# Substitutions in a nanobody against an Aspergillus Ecp2 protein

The target was an Ecp2 effector protein domain-containing protein from Aspergillus.

Target sequence: MRLSLITLFAAPFAAMTSAHTVNCWGKALHPEKNDLETIIRYVNKRIAIAKEAGTWINEVIHPNSCVYIACVKDLAISVRACNIGKQTIRPSLQNVANTMNVILNDCTEEYDGKKVSGGVVDHPDGYQLIVQEDDTCKY

Starting nanobody, numbered sequentially along the chain: EVQLVESGGGLVQAGESLRLSCAASGSIANADYVGWYRQPPGKQREGVAAILNDGEKFYAESVKGRFAISKANAKNTVYLQMNSLRPEDTAVYYCKVNLDDVDYWGQGTQVTVSS

Computed backbone of the complex, before any changes:
Amino acid sequence: MRLSLITLFAAPFAAMTSAHTVNCWGKALHPEKNDLETIIRYVNKRIAIAKEAGTWINEVIHPNSCVYIACVKDLAISVRACNIGKQTIRPSLQNVANTMNVILNDCTEEYDGKKVSGGVVDHPDGYQLIVQEDDTCKY
Amino acid sequence: EVQLVESGGGLVQAGESLRLSCAASGSIANADYVGWYRQPPGKQREGVAAILNDGEKFYAESVKGRFAISKANAKNTVYLQMNSLRPEDTAVYYCKVNLDDVDYWGQGTQVTVSS
């Protein structure tokens, strides 16, 4: 019996699969990669400040609602976390930042001569992260 | 390069208030964030409060509801209002400005809260 082949065949799905799914073709409009990177740097500074103060930031997301992680007028980009479940969830901002990096790593592509990075992640903690162009931001 | 000078420290009794000021030698309007840190006797420096460029504020749990950070861009000054002071608030208080990913620190001002 070829145990290494059976182990590889059985183990890859259980051990190697991420608990999240990524859709680079969702409702994401094509925000520039550099603008997403700017948002990630901003979020990482918020996390660092909280850590220096001995605390952390949770995003409180009520059922069937979204919160803006960022909505930047000058960059025309938004990042939302949406709860499509039935219970309030409180993911940490670090967890959300890790999910933003999933979009950056998996969804960066060339579009119309520019590097763009946008999409939707369905996260196992019960939120959907949406990174898109957004010209409706007021901040 | 930005130089920072703290003032407003001193000796006070528990329950009293102090207002710390941090004067910057240059513009802080475009700072990524500004903050107050403290080093209690015999302990490591810890974050107390911060305000980001967009106005979002953070506080250590031990000071939340008692301390208030503010920034006056026109005066290039950061403030820390400290109310209901306790002996455990005794520390050297430092101002920090983070600008273009560089940290600038003041020299510190002593706050001593006696019972």
């Amino acid at each position: 019996m070829r145990l290494s082949l059976i182990t590889l065949f059985a183990a890859p799905f259980a051990a190697m699969t991420s608990a999240h799914t990524v859709n680079c073709w969702g409702k994401a409009l094509h925000p520039e990669k550099n603008d997403l990177e700017t948002i990630i740097r901003y979020v990482n500074k918020r996390i660092a400040i909280a850590k220096e103060a001995g605390t952390w930031i949770n995003e409180v997301i009520h059922p069937n609602s979204c919160v803006y992680i960022a909505c930047v007028k000058d960059l025309a980009i938004s990042v939302r976390a949406c709860n499509i479940g039935k219970q309030t969830i409180r993911p940490s901002l670090q967890n959300v930042a890790n999910t933003m990096n999933v979009i950056l790593n998996d969804c960066t592509e060339e579009y119309d001569g520019k590097k763009v990075s946008g999409g939707v992640v369905d996260h196992p903690d019960g939120y959907q992260l949406i990174v898109q162009e957004d010209d409706t931001c007021k901040y | 390069e930005v130089q920072l000078v703290e003032s407003g420290g001193g000796l006070v009794q528990a329950g009293e208030s102090l207002r710390l000021s941090c004067a910057a030698s240059g513009s802080i309007a475009n700072a990524d964030y500004v903050g107050w840190y403290r080093q209690p006797p015999g302990k490591q420096r810890e974050g107390v409060a911060a305000i980001l460029n967009d106005g979002e504020k953070f506080y250590a749990e031990s000071v939340k509801g008692r301390f208030a950070i503010s920034k006056a861009n026109a005066k290039n000054t950061v403030y820390l209002q400290m109310n209901s002071l306790r002996p455990e608030d005794t520390a050297v208080y430092y101002c920090k400005v983070n600008l273009d990913d560089v940290d600038y620190w003041g020299q510190g001002t002593q706050v001593t809260v006696s019972s």

Every structure and outcome here is a model's prediction, not an experimental finding.

## Step 1: N98F

With N98F in CDR3, the predicted interface was far worse than that of the starting design, which remained the working design. N98 had only grazed target K45, yet the variant could not be placed reliably. A large aromatic ring may have been hard to accommodate there.

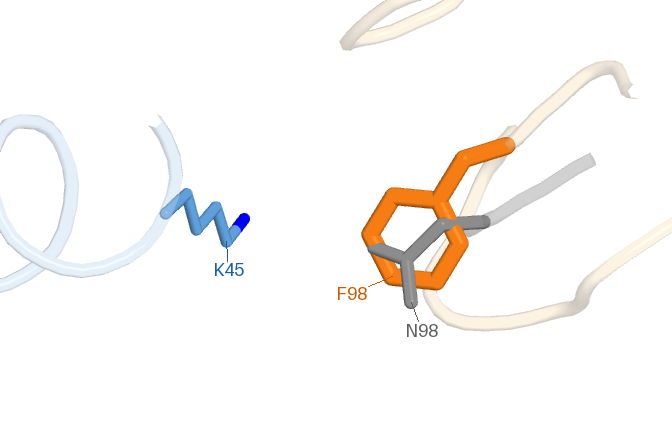
N98F beside target K45, with the old side chain gray, the new one orange and the target blue. In every panel, a dashed line is a polar contact in that particular model; the discussion ignores those that don't recur across predictions.

## Step 2: Y33L

The predicted effect of Y33L in CDR1 was much weaker binding, so tyrosine stayed. Y33 had rested against I49 on a target helix, and the leucine variant had no dependable binding position. Hydrophobicity alone apparently could not replace the tyrosine ring.

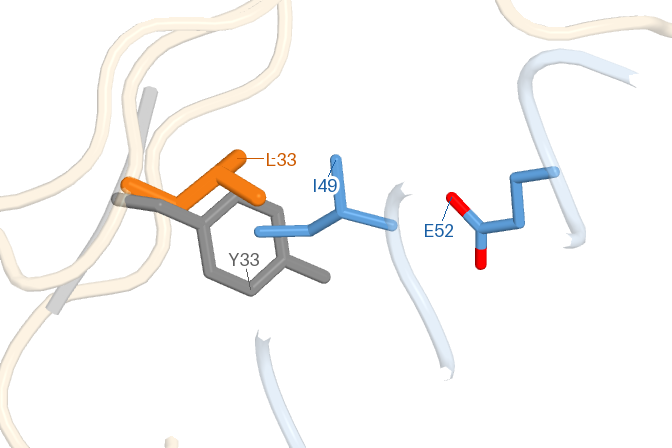
Y33L with target I49 and E52.

## Step 3: F58G

Against the working design, the CDR2 variant F58G was predicted to bind far more weakly and was dropped. F58 had covered target R46, I49 and I57, whereas with glycine the arrangement of the complex was uncertain. Removing the side chain probably left a gap and loosened the backbone.

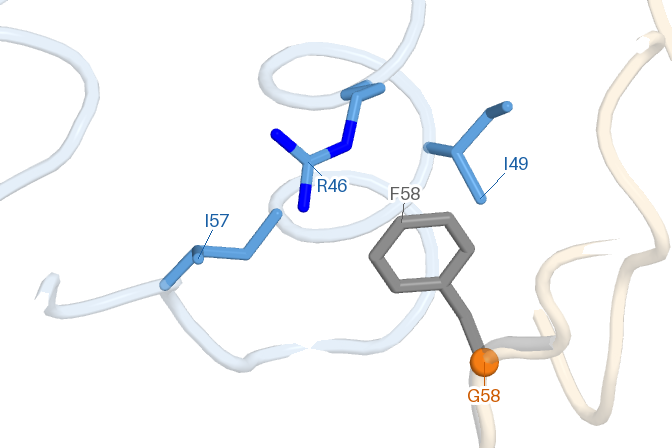
F58G laid onto the earlier design's pose, with target R46, I49 and I57.

## Step 4: E56Q

Carrying E56Q in CDR2, the binder was expected to attach more firmly, and this became the working design. Glutamine kept the hydrogen bond to target Y42 but gave up glutamate's salt bridge and packing with target R46. Binder A50 now met target I49, while binder F58 traded target I57 for target A50 and A53. This repacking may have outweighed the lost charge pair.

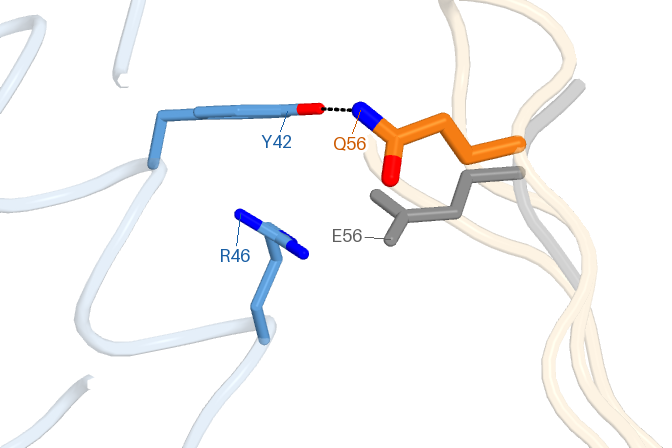
E56Q with target Y42 and R46.

## Step 5: D32S

Following D32S in CDR1, the target was predicted to be bound far less well, and aspartate was retained. D32 had lain against target K45 and formed a salt bridge with it. The variant yielded no trustworthy complex, plausibly because a short, neutral serine could not supply that attraction.

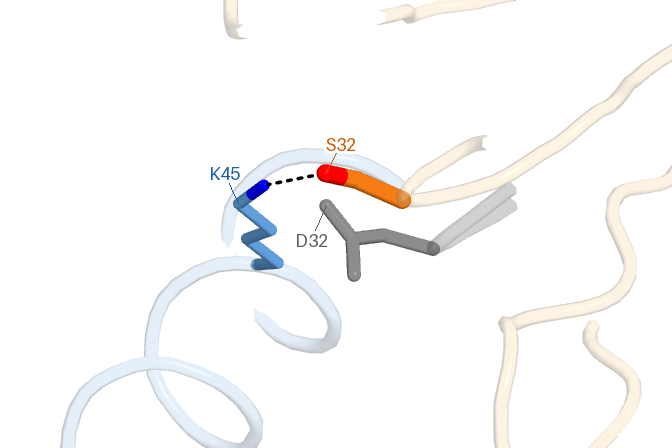
D32S with target K45.

## Step 6: F58Q

Per the model, F58Q probably enhanced recognition of the target, and it was carried forward. The CDR2 phenylalanine had contacted target I49, A50, A53 and T55. Glutamine lay against target R46 and I49 and hydrogen-bonded to both the backbone and side chain of that arginine. The position seemed to reward a side chain combining reach with polar bonding.

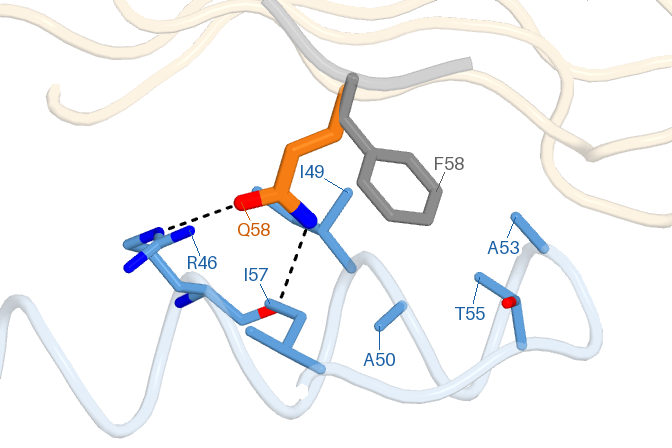
F58Q with target R46, I49, A50, A53, T55 and I57.

## Step 7: A50V

The modelled interface with A50V in CDR2 was far worse than the working design's, so the substitution was discarded. The alanine had sat against target I49, and the valine variant could not be positioned with confidence. Valine branches right next to the backbone, a shape that may have fitted poorly here.

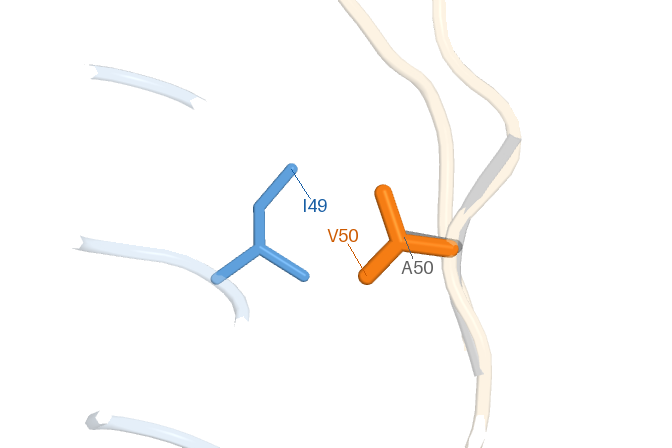
A50V laid onto the earlier design's pose, with target I49.

## Step 8: Y59H

The predicted effect of Y59H in CDR2 was weaker binding, and tyrosine stayed. Neither residue touched the target consistently, so the contacts did not explain the loss.

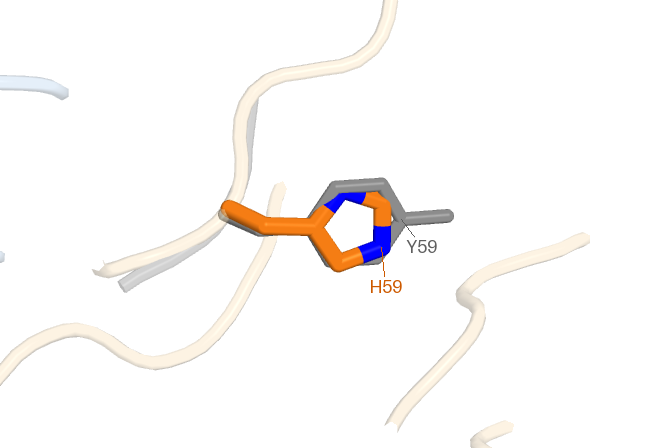
Y59H, with no target residue near enough to be drawn.

## Step 9: L52K

Compared with the working design, the CDR2 variant L52K was predicted to bind far more weakly and was set aside. Leucine had nestled among target Y42, R46 and I49; with lysine, no reliable binding mode emerged. A positive charge was probably unwelcome in a hydrophobic contact beside an arginine.

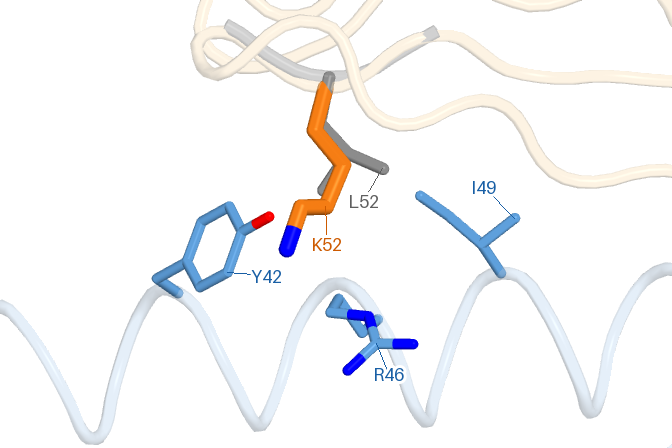
L52K laid onto the earlier design's pose, with target Y42, R46 and I49.

## Step 10: N98D

With N98D, the binder was expected to attach far less firmly, so asparagine remained. By now this CDR3 residue hydrogen-bonded to target K45. Aspartate might have seemed a natural partner for lysine, but the variant's placement was unresolved. Another negative charge may have been costly near binder D32 and D101, which already paired with that lysine.

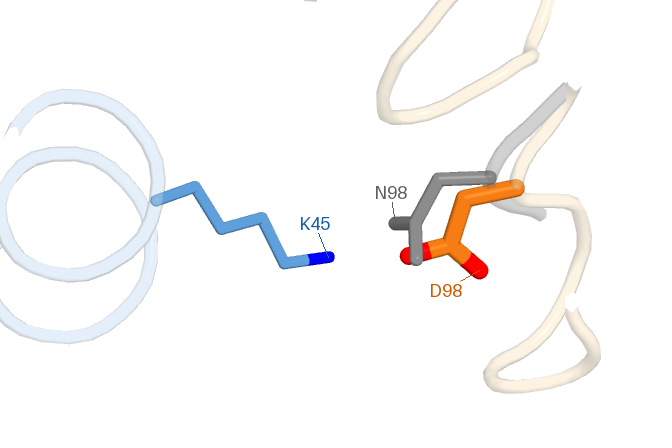
N98D laid onto the earlier design's pose, with target K45.

## Step 11: L52M, N53K and D54Y

Following L52M, N53K and D54Y in CDR2, the target was predicted to be bound better, and all three entered the working design. M52 kept leucine's contacts and added target K45. K53 leaned on target Y42, which asparagine had only brushed. Y54 still packed against target Y42, now hydrogen-bonding to it through the binder backbone, and also reached target V72.

Binder Q56 gained packing with target Y42 and a hydrogen bond to the backbone of target I69, while binder Q58 shifted from target I49 to I57. Binder D32 and A50 lost their packing with target K45 and I49, respectively. Broader coverage around target Y42 may have helped, but no single substitution could be credited.

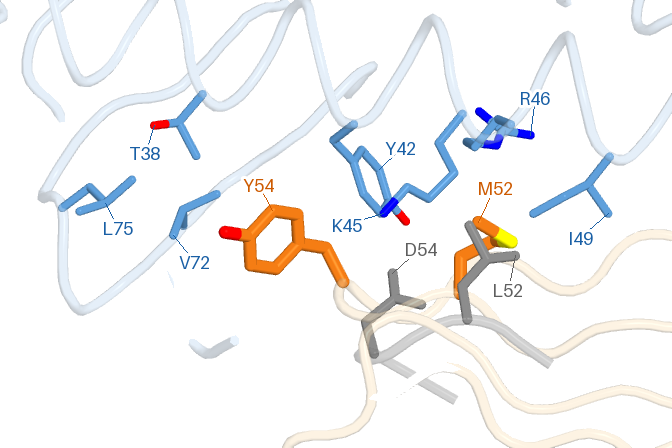
L52M and D54Y with target residues including Y42, K45, R46, I49 and V72.

## Step 12: Y54W

According to the model, Y54W probably left recognition about the same, and Y54 was kept. Tryptophan extended this CDR2 contact beyond target Y42 and V72 to T38, I39, L75 and Y139. Binder A50 regained target I49, and binder N98 hydrogen-bonded to target K45. However, the backbone hydrogen bond to target Y42 disappeared, as did the bond from binder Q56 to target I69, perhaps cancelling the gains.

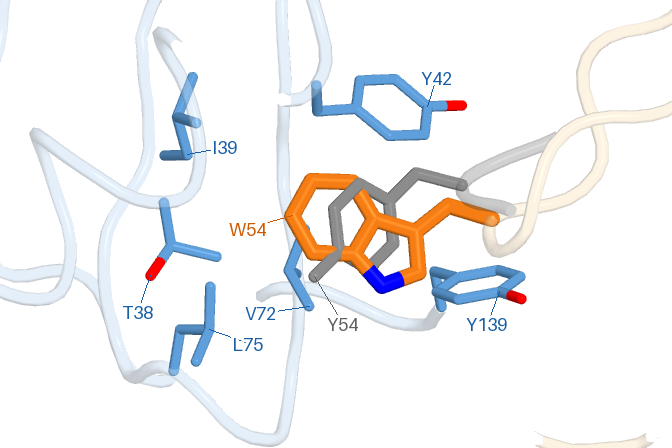
Y54W with target T38, I39, Y42, V72, L75 and Y139.

## Step 13: D32Q, Y33G and M52D

The computed interface with D32Q and Y33G in CDR1 and M52D in CDR2 was far worse, and none was adopted. D32 had formed a salt bridge with target K45, while Y33 and M52 together covered target Y42, K45, R46 and I49. The variant had no credible placement. Lost charge pairing and lost hydrophobic cover could both have contributed, but their effects were inseparable.

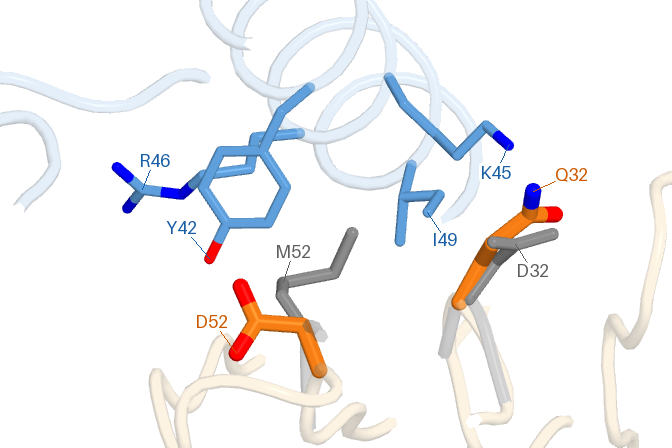
M52D and D32Q laid onto the earlier design's pose, with target Y42, K45, R46 and I49.

## Step 14: A50L

The predicted effect of A50L was stronger binding, and it joined the working design. Alanine by then only skimmed target I49; leucine lightly touched target I49, A53 and T55. In the binder framework, Y37's packing and G47's backbone hydrogen bond both moved from target E52 to A53. Binder Y54 gained target I39, and binder M52 lost target K45.

The benefit may have come from a small shift in how the binder sat. Leucine branches farther out than valine, which might explain the contrast with step 7, although neighbouring residues had also changed.

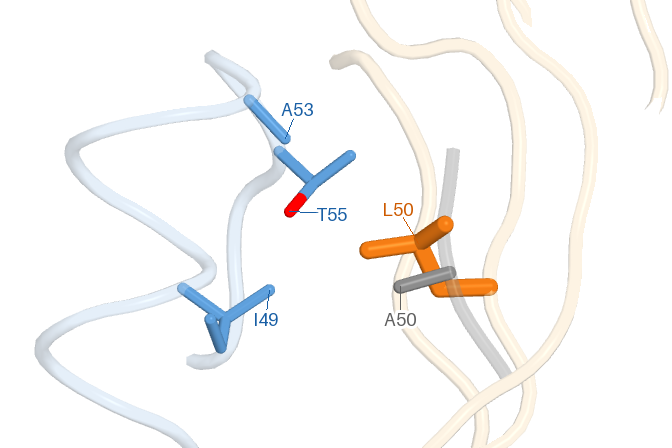
A50L with target I49, A53 and T55.

## Step 15: K57R

The CDR2 variant K57R and the working design were predicted to bind about equally, so lysine stayed. Both residues made only glancing contact with target R46, consistent with a peripheral position that tolerated either positive side chain. Binder Y54 lost its contact with target I39 at no evident cost.

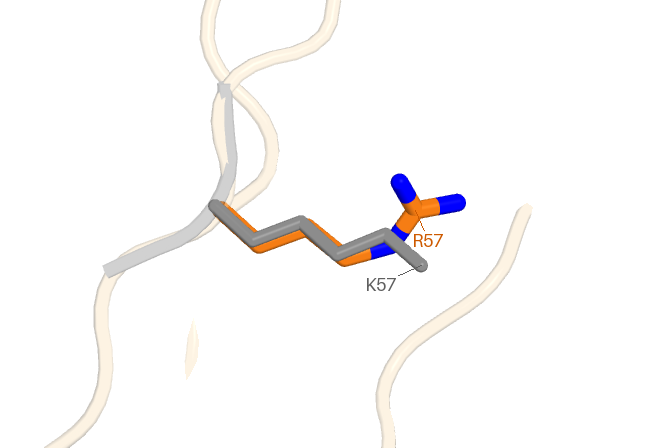
K57R, with no target residue near enough to be drawn.

## Step 16: Q58F

Carrying Q58F, the binder was expected to attach far less firmly, and the reversion was rejected. Glutamine had hydrogen-bonded to target R46 and T55 and rested on target I57, whereas phenylalanine only packed against the arginine. Binder D32 regained packing with target K45, but binder Y37 and G47 lost target A53, and binder K53 lost target Y42. As in step 6, polar bonding seemed to matter at this CDR2 position.

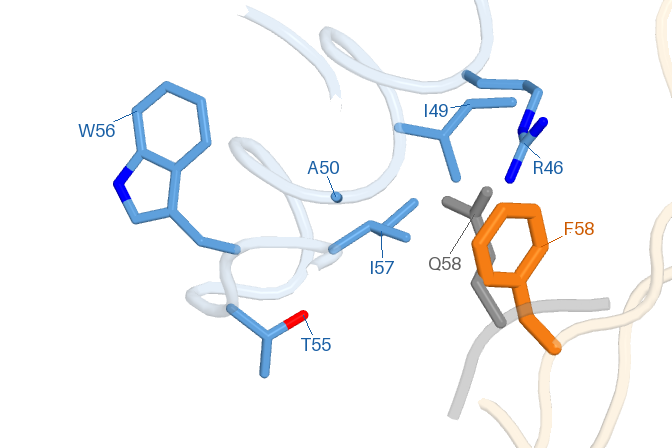
Q58F with target R46, I49, A50, T55, W56 and I57.

## The final design

The best design came from step 14 and carried A50L, L52M, N53K, D54Y, E56Q and F58Q. It was predicted to be far better than the start, with a confidently modelled interface.

Final sequence: EVQLVESGGGLVQAGESLRLSCAASGSIANADYVGWYRQPPGKQREGVALIMKYGQKQYAESVKGRFAISKANAKNTVYLQMNSLRPEDTAVYYCKVNLDDVDYWGQGTQVTVSS

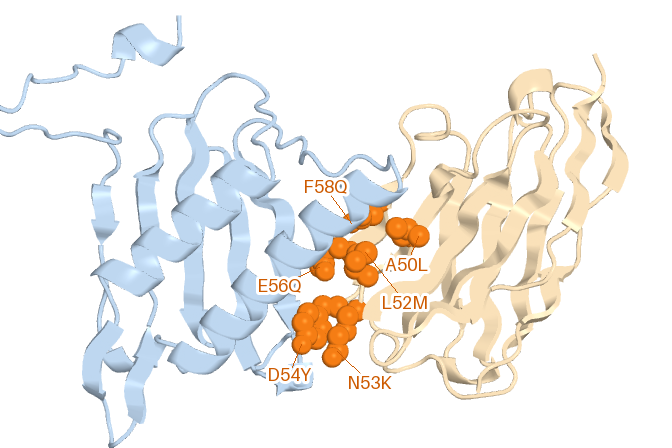
The whole final complex, with the target pale blue, the binder pale orange and side chains that differ from the start as orange spheres.

## What this target wants from a binder

The predictions favored covering the target's helical face at Y42, K45, R46 and I49. On the binder, that meant acidic D32 and D101 paired with target K45, aromatic Y33 against target I49, and a hydrophobic residue at 52. Glutamine was preferred at 56, bonding to target Y42 and the I69 backbone, and at 58, bonding to target R46 and T55. Leucine suited binder position 50, while tyrosine and tryptophan served about equally at 54. Backbone hydrogen bonds also joined binder G47 to target A53 and binder Y59 to target W56.

The predictions disfavored binders with serine at 32, leucine at 33, valine at 50, lysine at 52, glycine or phenylalanine at 58, histidine at 59, or phenylalanine or aspartate at 98. Extra bulk brought no predicted advantage where it cost hydrogen bonds at 54 or 58.